Scientist: A phenylalanine sits on a strand beside a largely hydrophobic helix face in our target, an Arm DNA-binding domain-containing protein from Gammaproteobacteria.

The target sequence is: MPLSDTAARQAKFTGKQQKLSDEKGLFLLITSSGKYWRLKFRFGGKEKVLALGVYPEVSLKDARVKREEARRLMASIQVLPESRAR

The starting antibody Fv is: VH: EVQLVESGPALVKPTQTLTLTCSFSGFSASDSDMSASWIRQPPGKALEWLALILYYDGKDYITYSSSLKTRLTISKDTSKSQVVLTMTNMDPVDTATYYCARLNFSIAQTLITMDLWGRGTLVTVSS VL: QPVLTQPPSASGTPGQRVTISCSGSSSIIGGNSISWYQQVPGTAPKLLIYGNSNRPSGVPDRFSGSKSATSASLAISGLQSEDEADYYCAALGTDNGLGWVFGGGTKLTVL

That phenylalanine is F43. Numbering is sequential along each chain; H: and L: mark the heavy and light chains, and target residues have no prefix.

Colleague: Every structure and outcome here is computed, not measured.

Scientist: Is binding preserved in the H:Y61V/L:L98E mutant?

Colleague: No, predicted binding drops sharply, and no reliable pose emerges. Originally, H:Y61 in CDR-H2 lies against F43, I77, L80 and E82, while L:L98 in CDR-L3 meets L80. Valine probably cannot span that patch, and glutamate brings charge to a greasy surface.

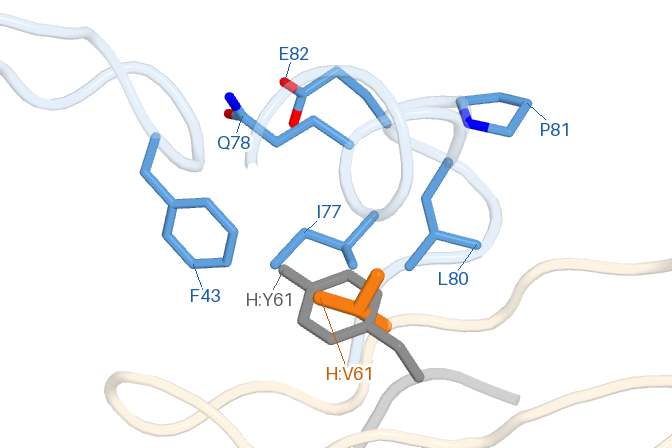
H:Y61V near F43, I77, L80 and E82, with the old side chain gray, the new orange and target residues blue. Only one of the repeated predictions is pictured each time, with dashes for its possible hydrogen bonds; the text follows the consensus of the predictions, so the two can differ.

Scientist: What do you predict for H:Y56F/H:T110V?

Colleague: Probably weaker engagement. Phenylalanine keeps the F43 and M74 contacts of H:Y56 in CDR-H2. In CDR-H3, H:V110 retains A70 but trades E69 for L50. Both replacements remove a hydroxyl, but the contacts don't explain the decline.

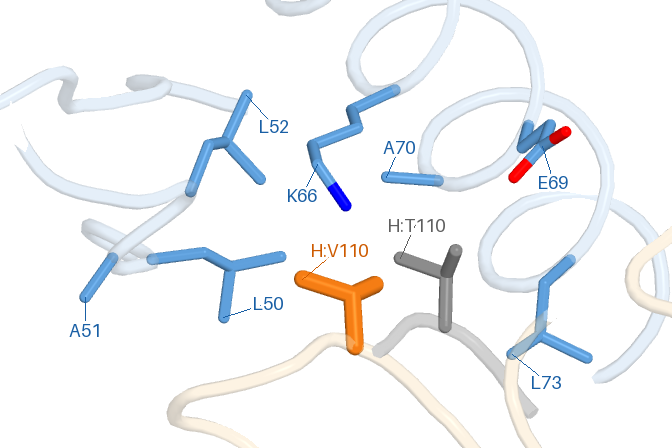
H:T110V near L50, E69 and A70.

Scientist: Does H:S32N/H:Y56V compromise binding?

Colleague: Yes, the prediction is worse. Position H:32 in CDR-H1 has no lasting contact either way. H:V56 keeps F43 but loses M74, perhaps for lack of reach, and L:G31 loses its backbone hydrogen bond to R72.

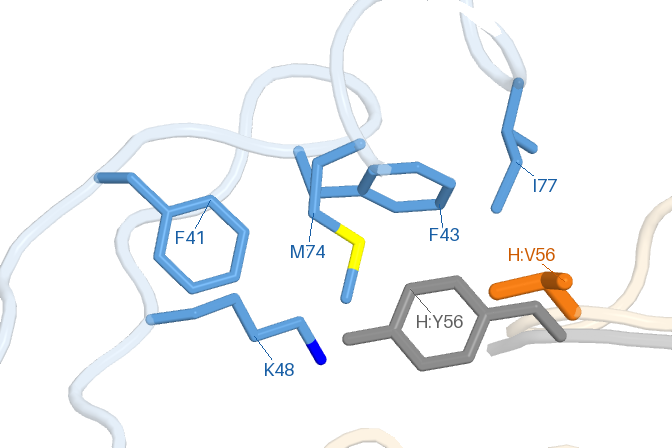
H:Y56V near F43 and M74.

Scientist: Would H:Y55Q/H:L111Y/H:I112T give a stronger or weaker binder?

Colleague: Weaker, as modelled. Positions H:55 and H:111 offer little contact before or after. H:I112 in CDR-H3 rests on L73, which the smaller, more polar threonine only grazes. Framework residue H:I62 also lets go of P81.

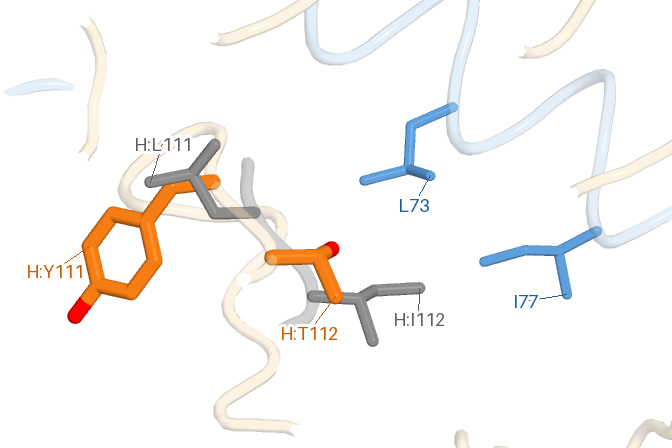
H:I112T/H:L111Y near L73 and I77.

Scientist: Does binding survive H:D60E/H:Y61W/L:D95Y?

Colleague: It is predicted to be greatly reduced. H:E60 loses the backbone hydrogen bond that H:D60 makes with S83. Tryptophan keeps the hydrophobic partners of H:Y61 but misses E82. L:Y95 gains R72, apparently too little to offset a loosened hold on the target's loop.

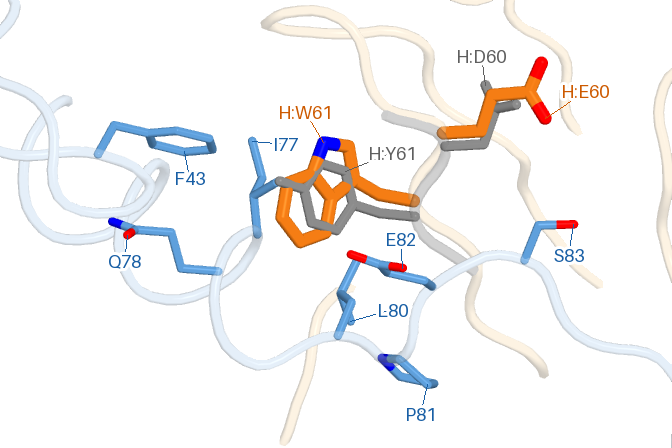
H:Y61W/H:D60E near F43, I77, L80, E82 and S83.

Scientist: What should H:Y56W/H:I107W/L:T94S do to engagement?

Colleague: Probably weaken it greatly, with no dependable pose. Tryptophans may crowd the places where H:Y56 meets F43 and M74 and H:I107 meets L50. Serine also removes a methyl from L:T94, which leans on S76 and hydrogen-bonds to it through the backbone.

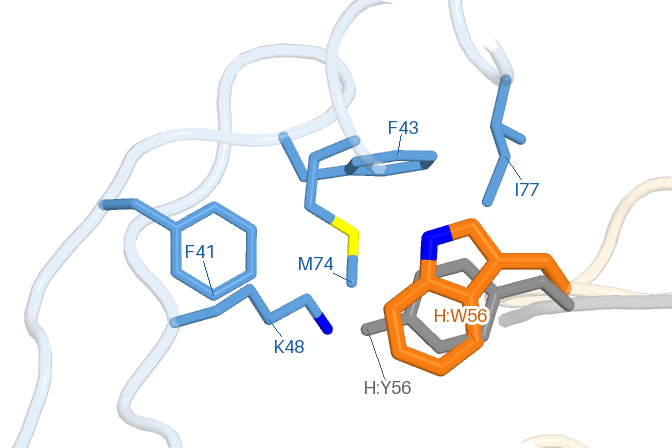
H:Y56W near F43 and M74.

Scientist: Does H:D60N/L:D95S set binding back?

Colleague: No, the prediction roughly matches the working design. Asparagine keeps the backbone bond to S83, and L:95 stays clear of the target, so neither negative charge seems necessary. Without a gain, we keep the starting sequence.

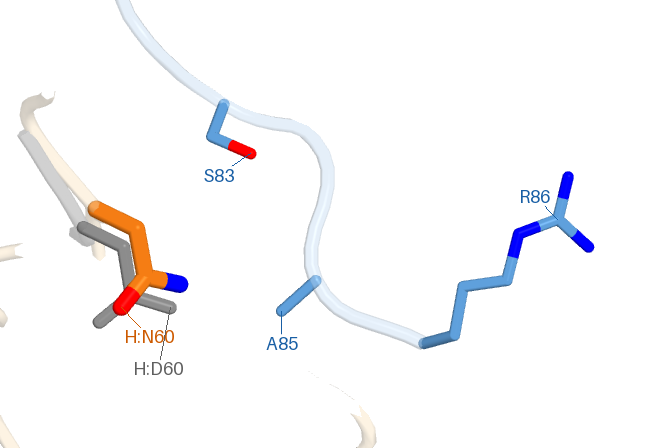
H:D60N near S83, A85 and R86.

Scientist: Stronger or weaker with H:D33G/L:G93P?

Colleague: Weaker, in the prediction. Neither original residue has a lasting contact. L:P93 now meets R72, L73 and S76, but the antibody shifts: H:Y56 loses M74, H:Y61 loses F43, and the salt bridge from H:D57 to K48 breaks. Altered backbone flexibility in either loop could be responsible.

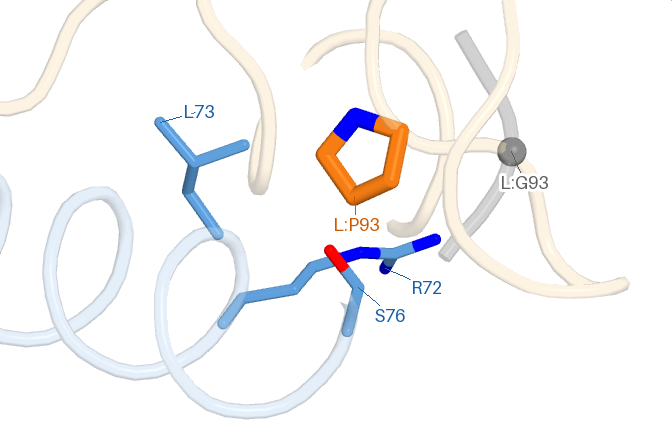
L:G93P near R72, L73 and S76.

Scientist: Is binding preserved with H:Y55I/H:I112D?

Colleague: No, it is computed to fall steeply, leaving the pose uncertain. Aspartate puts a charge where isoleucine covers L73, plausibly a costly burial. H:Y55 has no regular target partner, though it might support its own loop.

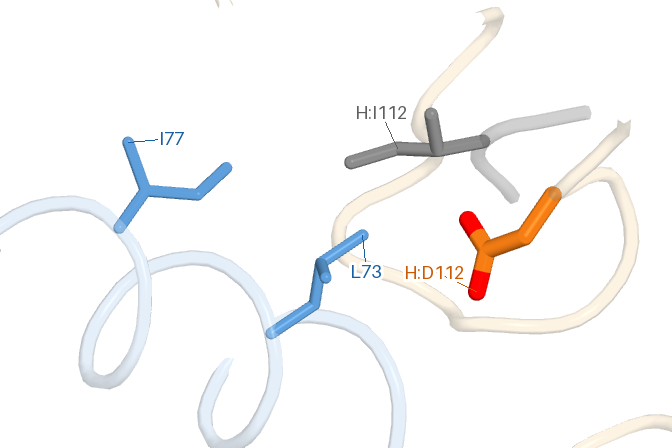
H:I112D near L73 and I77, overlaid on the earlier design's pose.

Scientist: What consequence do you expect from H:Y56M/H:Y61M/H:I112Y?

Colleague: Probably far weaker engagement, without a trustworthy pose. Flexible methionines replace both rings that meet F43, and a bulky ring replaces the isoleucine on L73. Hydrophobic character alone seems insufficient; shape probably matters too.

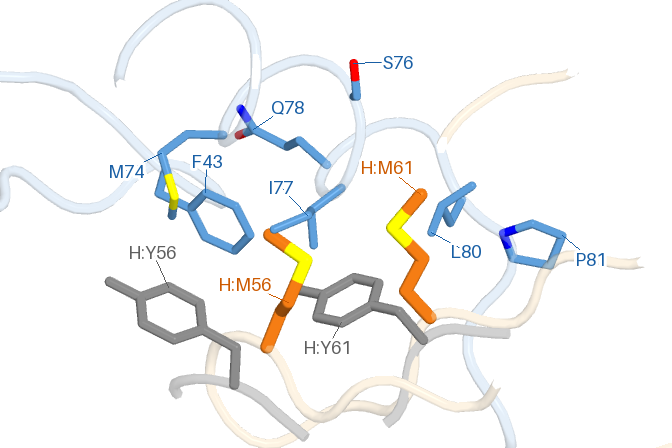
H:Y61M/H:Y56M near F43, M74, I77 and L80, overlaid on the earlier design's pose.

Scientist: Does H:D60N/H:I107L/H:T110I compromise binding?

Colleague: No, it's a predicted improvement, and becomes the working design. H:L107 keeps L50 and adds M74. H:I110 extends beyond E69 and A70 to K66 and L73, although H:I112 loses L73. H:N60 retains the S83 bond and looked neutral in the earlier pair, so I suspect the gain comes from CDR-H3 covering more of the helix.

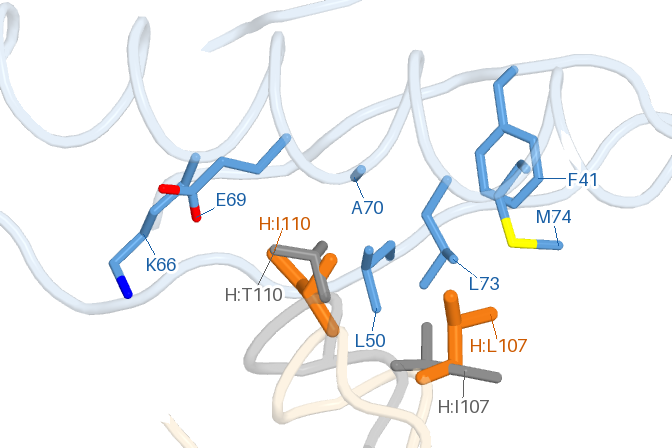
H:T110I/H:I107L near L50, K66, E69, A70, L73 and M74.

Scientist: Would you call L:G31L/L:G93L stronger or weaker than that?

Colleague: Stronger, as predicted, so both replacements carry forward. In CDR-L1, L:L31 exchanges glycine's backbone hydrogen bond to R72 for packing against it; arginine's long hydrocarbon stem can suit leucine. L:L93 makes no lasting contact, while H:I112 regains L73. Either leucine could be helping.

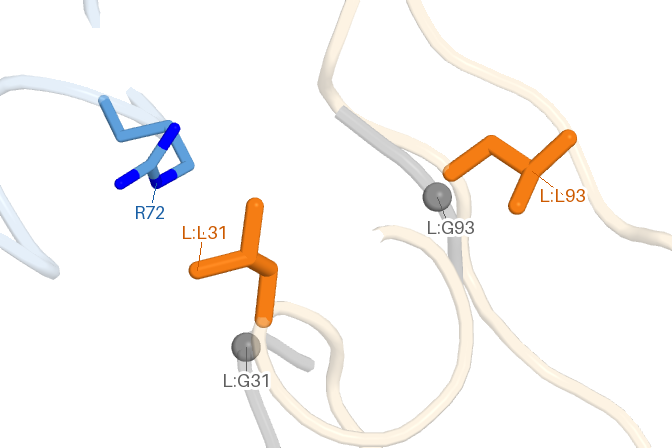
L:G31L/L:G93L near R72.

Scientist: Does binding hold up in H:D57Y/H:N60Q/H:A108I?

Colleague: No, modelled binding is much reduced. In the working design, H:D57 forms salt bridges with both K46 and K48. Tyrosine gives those up to touch F43, while H:Y61 loses F43. H:Q60 keeps the S83 bond, and H:108 still only brushes L50 and A51. The lost charge pairing is a likely contributor.

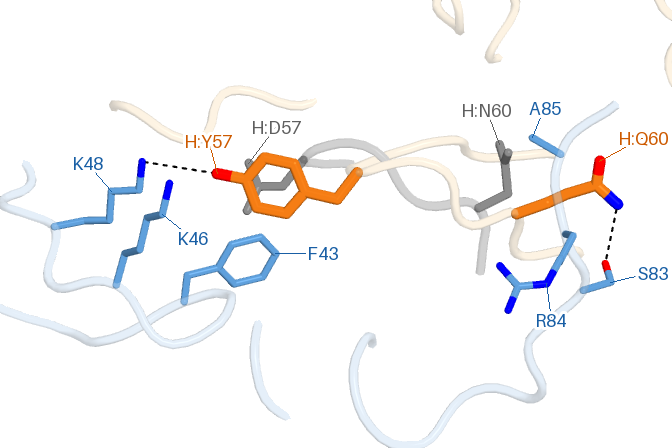
H:N60Q/H:D57Y near F43, K46, K48 and S83.

Scientist: And your prediction for H:L54Q/H:Y61M/L:L98Y?

Colleague: Probably much weaker engagement. Polar H:Q54 loses leucine's contact with I77, and H:M61 merely skims I77 and L80. L:Y98 meets L73 and I77 instead of L80, and the antibody moves. CDR-H2 appears to lose its hydrophobic footing.

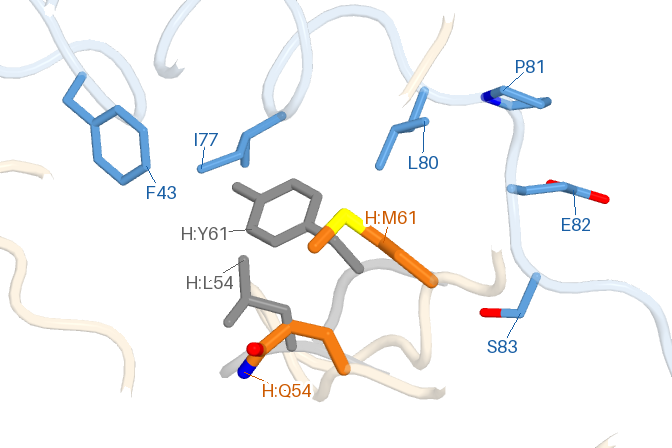
H:Y61M/H:L54Q near F43, I77, L80 and E82.

Scientist: Does H:D57G/H:K59E/H:I110L cost anything against the working design?

Colleague: Yes, a great deal of predicted binding. Glycine drops the bridges to K46 and K48. H:K59 pairs with E82, whereas glutamate loses that bridge and would be expected to repel it. H:L110, branched differently from isoleucine, keeps A70 but exchanges K66, E69 and L73 for L50.

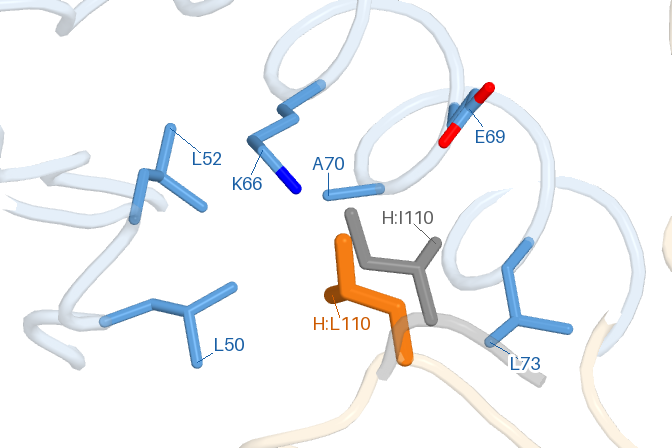
H:I110L near L50, K66, E69, A70 and L73.

Scientist: Would H:D57G/H:F105D make it stronger or weaker?

Colleague: Far weaker, as computed. The lysine bridges go again, and aspartate loses the hold that H:F105 in CDR-H3 has on M74 and I77, nonpolar partners ill suited to a charge. The pose changes, and new light-chain polar contacts with K66 and E69 don't appear to compensate.

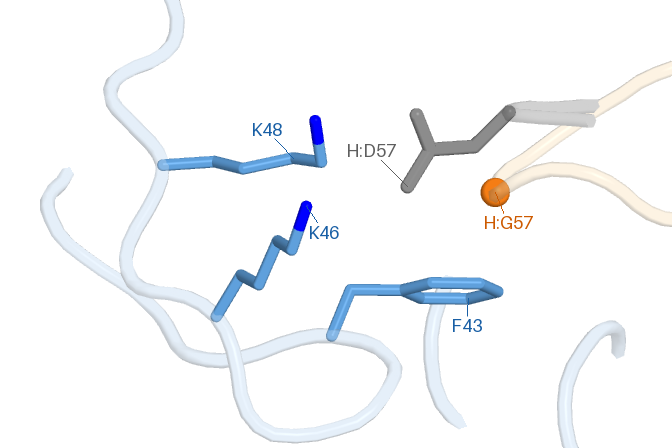
H:D57G near F43, K46 and K48.

Scientist: Is binding preserved in H:Y56R/H:I112R/L:L98I?

Colleague: No, the prediction is far worse, with no convincing pose. Arginines replace residues that cover F43, M74 and L73, probably putting charge on hydrophobic surfaces near the target's own lysines and arginines. Isoleucine also reshapes the side chain that meets L80.

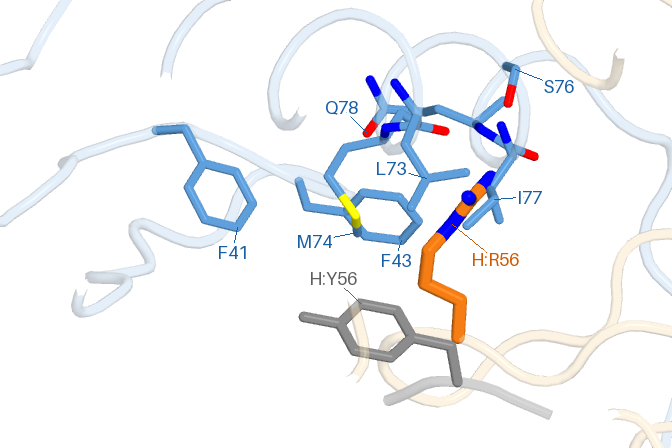
H:Y56R near F43 and M74, overlaid on the earlier design's pose.

Scientist: Which design comes out best overall?

Colleague: The one carrying H:D60N/H:I107L/H:T110I/L:G31L/L:G93L. Its predicted binding is far better than the start's, with a confidently modelled interface.

Its sequence is: VH: EVQLVESGPALVKPTQTLTLTCSFSGFSASDSDMSASWIRQPPGKALEWLALILYYDGKNYITYSSSLKTRLTISKDTSKSQVVLTMTNMDPVDTATYYCARLNFSLAQILITMDLWGRGTLVTVSS VL: QPVLTQPPSASGTPGQRVTISCSGSSSIIGLNSISWYQQVPGTAPKLLIYGNSNRPSGVPDRFSGSKSATSASLAISGLQSEDEADYYCAALLTDNGLGWVFGGGTKLTVL

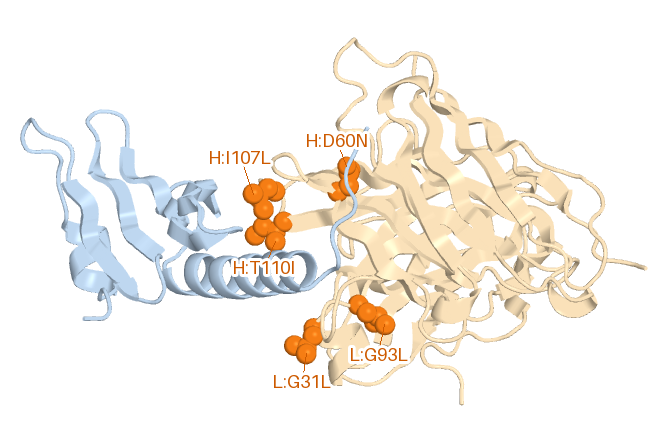
The final complex, with the target pale blue, the binder pale orange and side chains that differ from the start as orange spheres.

Scientist: So what does this target want from a binder?

Colleague: The predictions favor hydrophobic coverage of F43, L50, L73, M74, I77 and L80. That means tyrosines at H:56 and H:61, phenylalanine at H:105, leucines at H:54, H:107 and L:98, and isoleucines at H:110 and H:112. Around the edge, they favor H:D57 facing K46 and K48, H:K59 facing E82, leucine at L:31 against R72, and backbone bonds from H:60 and H:62 to S83 and P81.

They disfavor charge on the hydrophobic patch, substitutes for either tyrosine, broken salt bridges, and new contacts that displace the CDR-H2 ones. Since every mutant combines replacements, these preferences for individual positions remain inferences.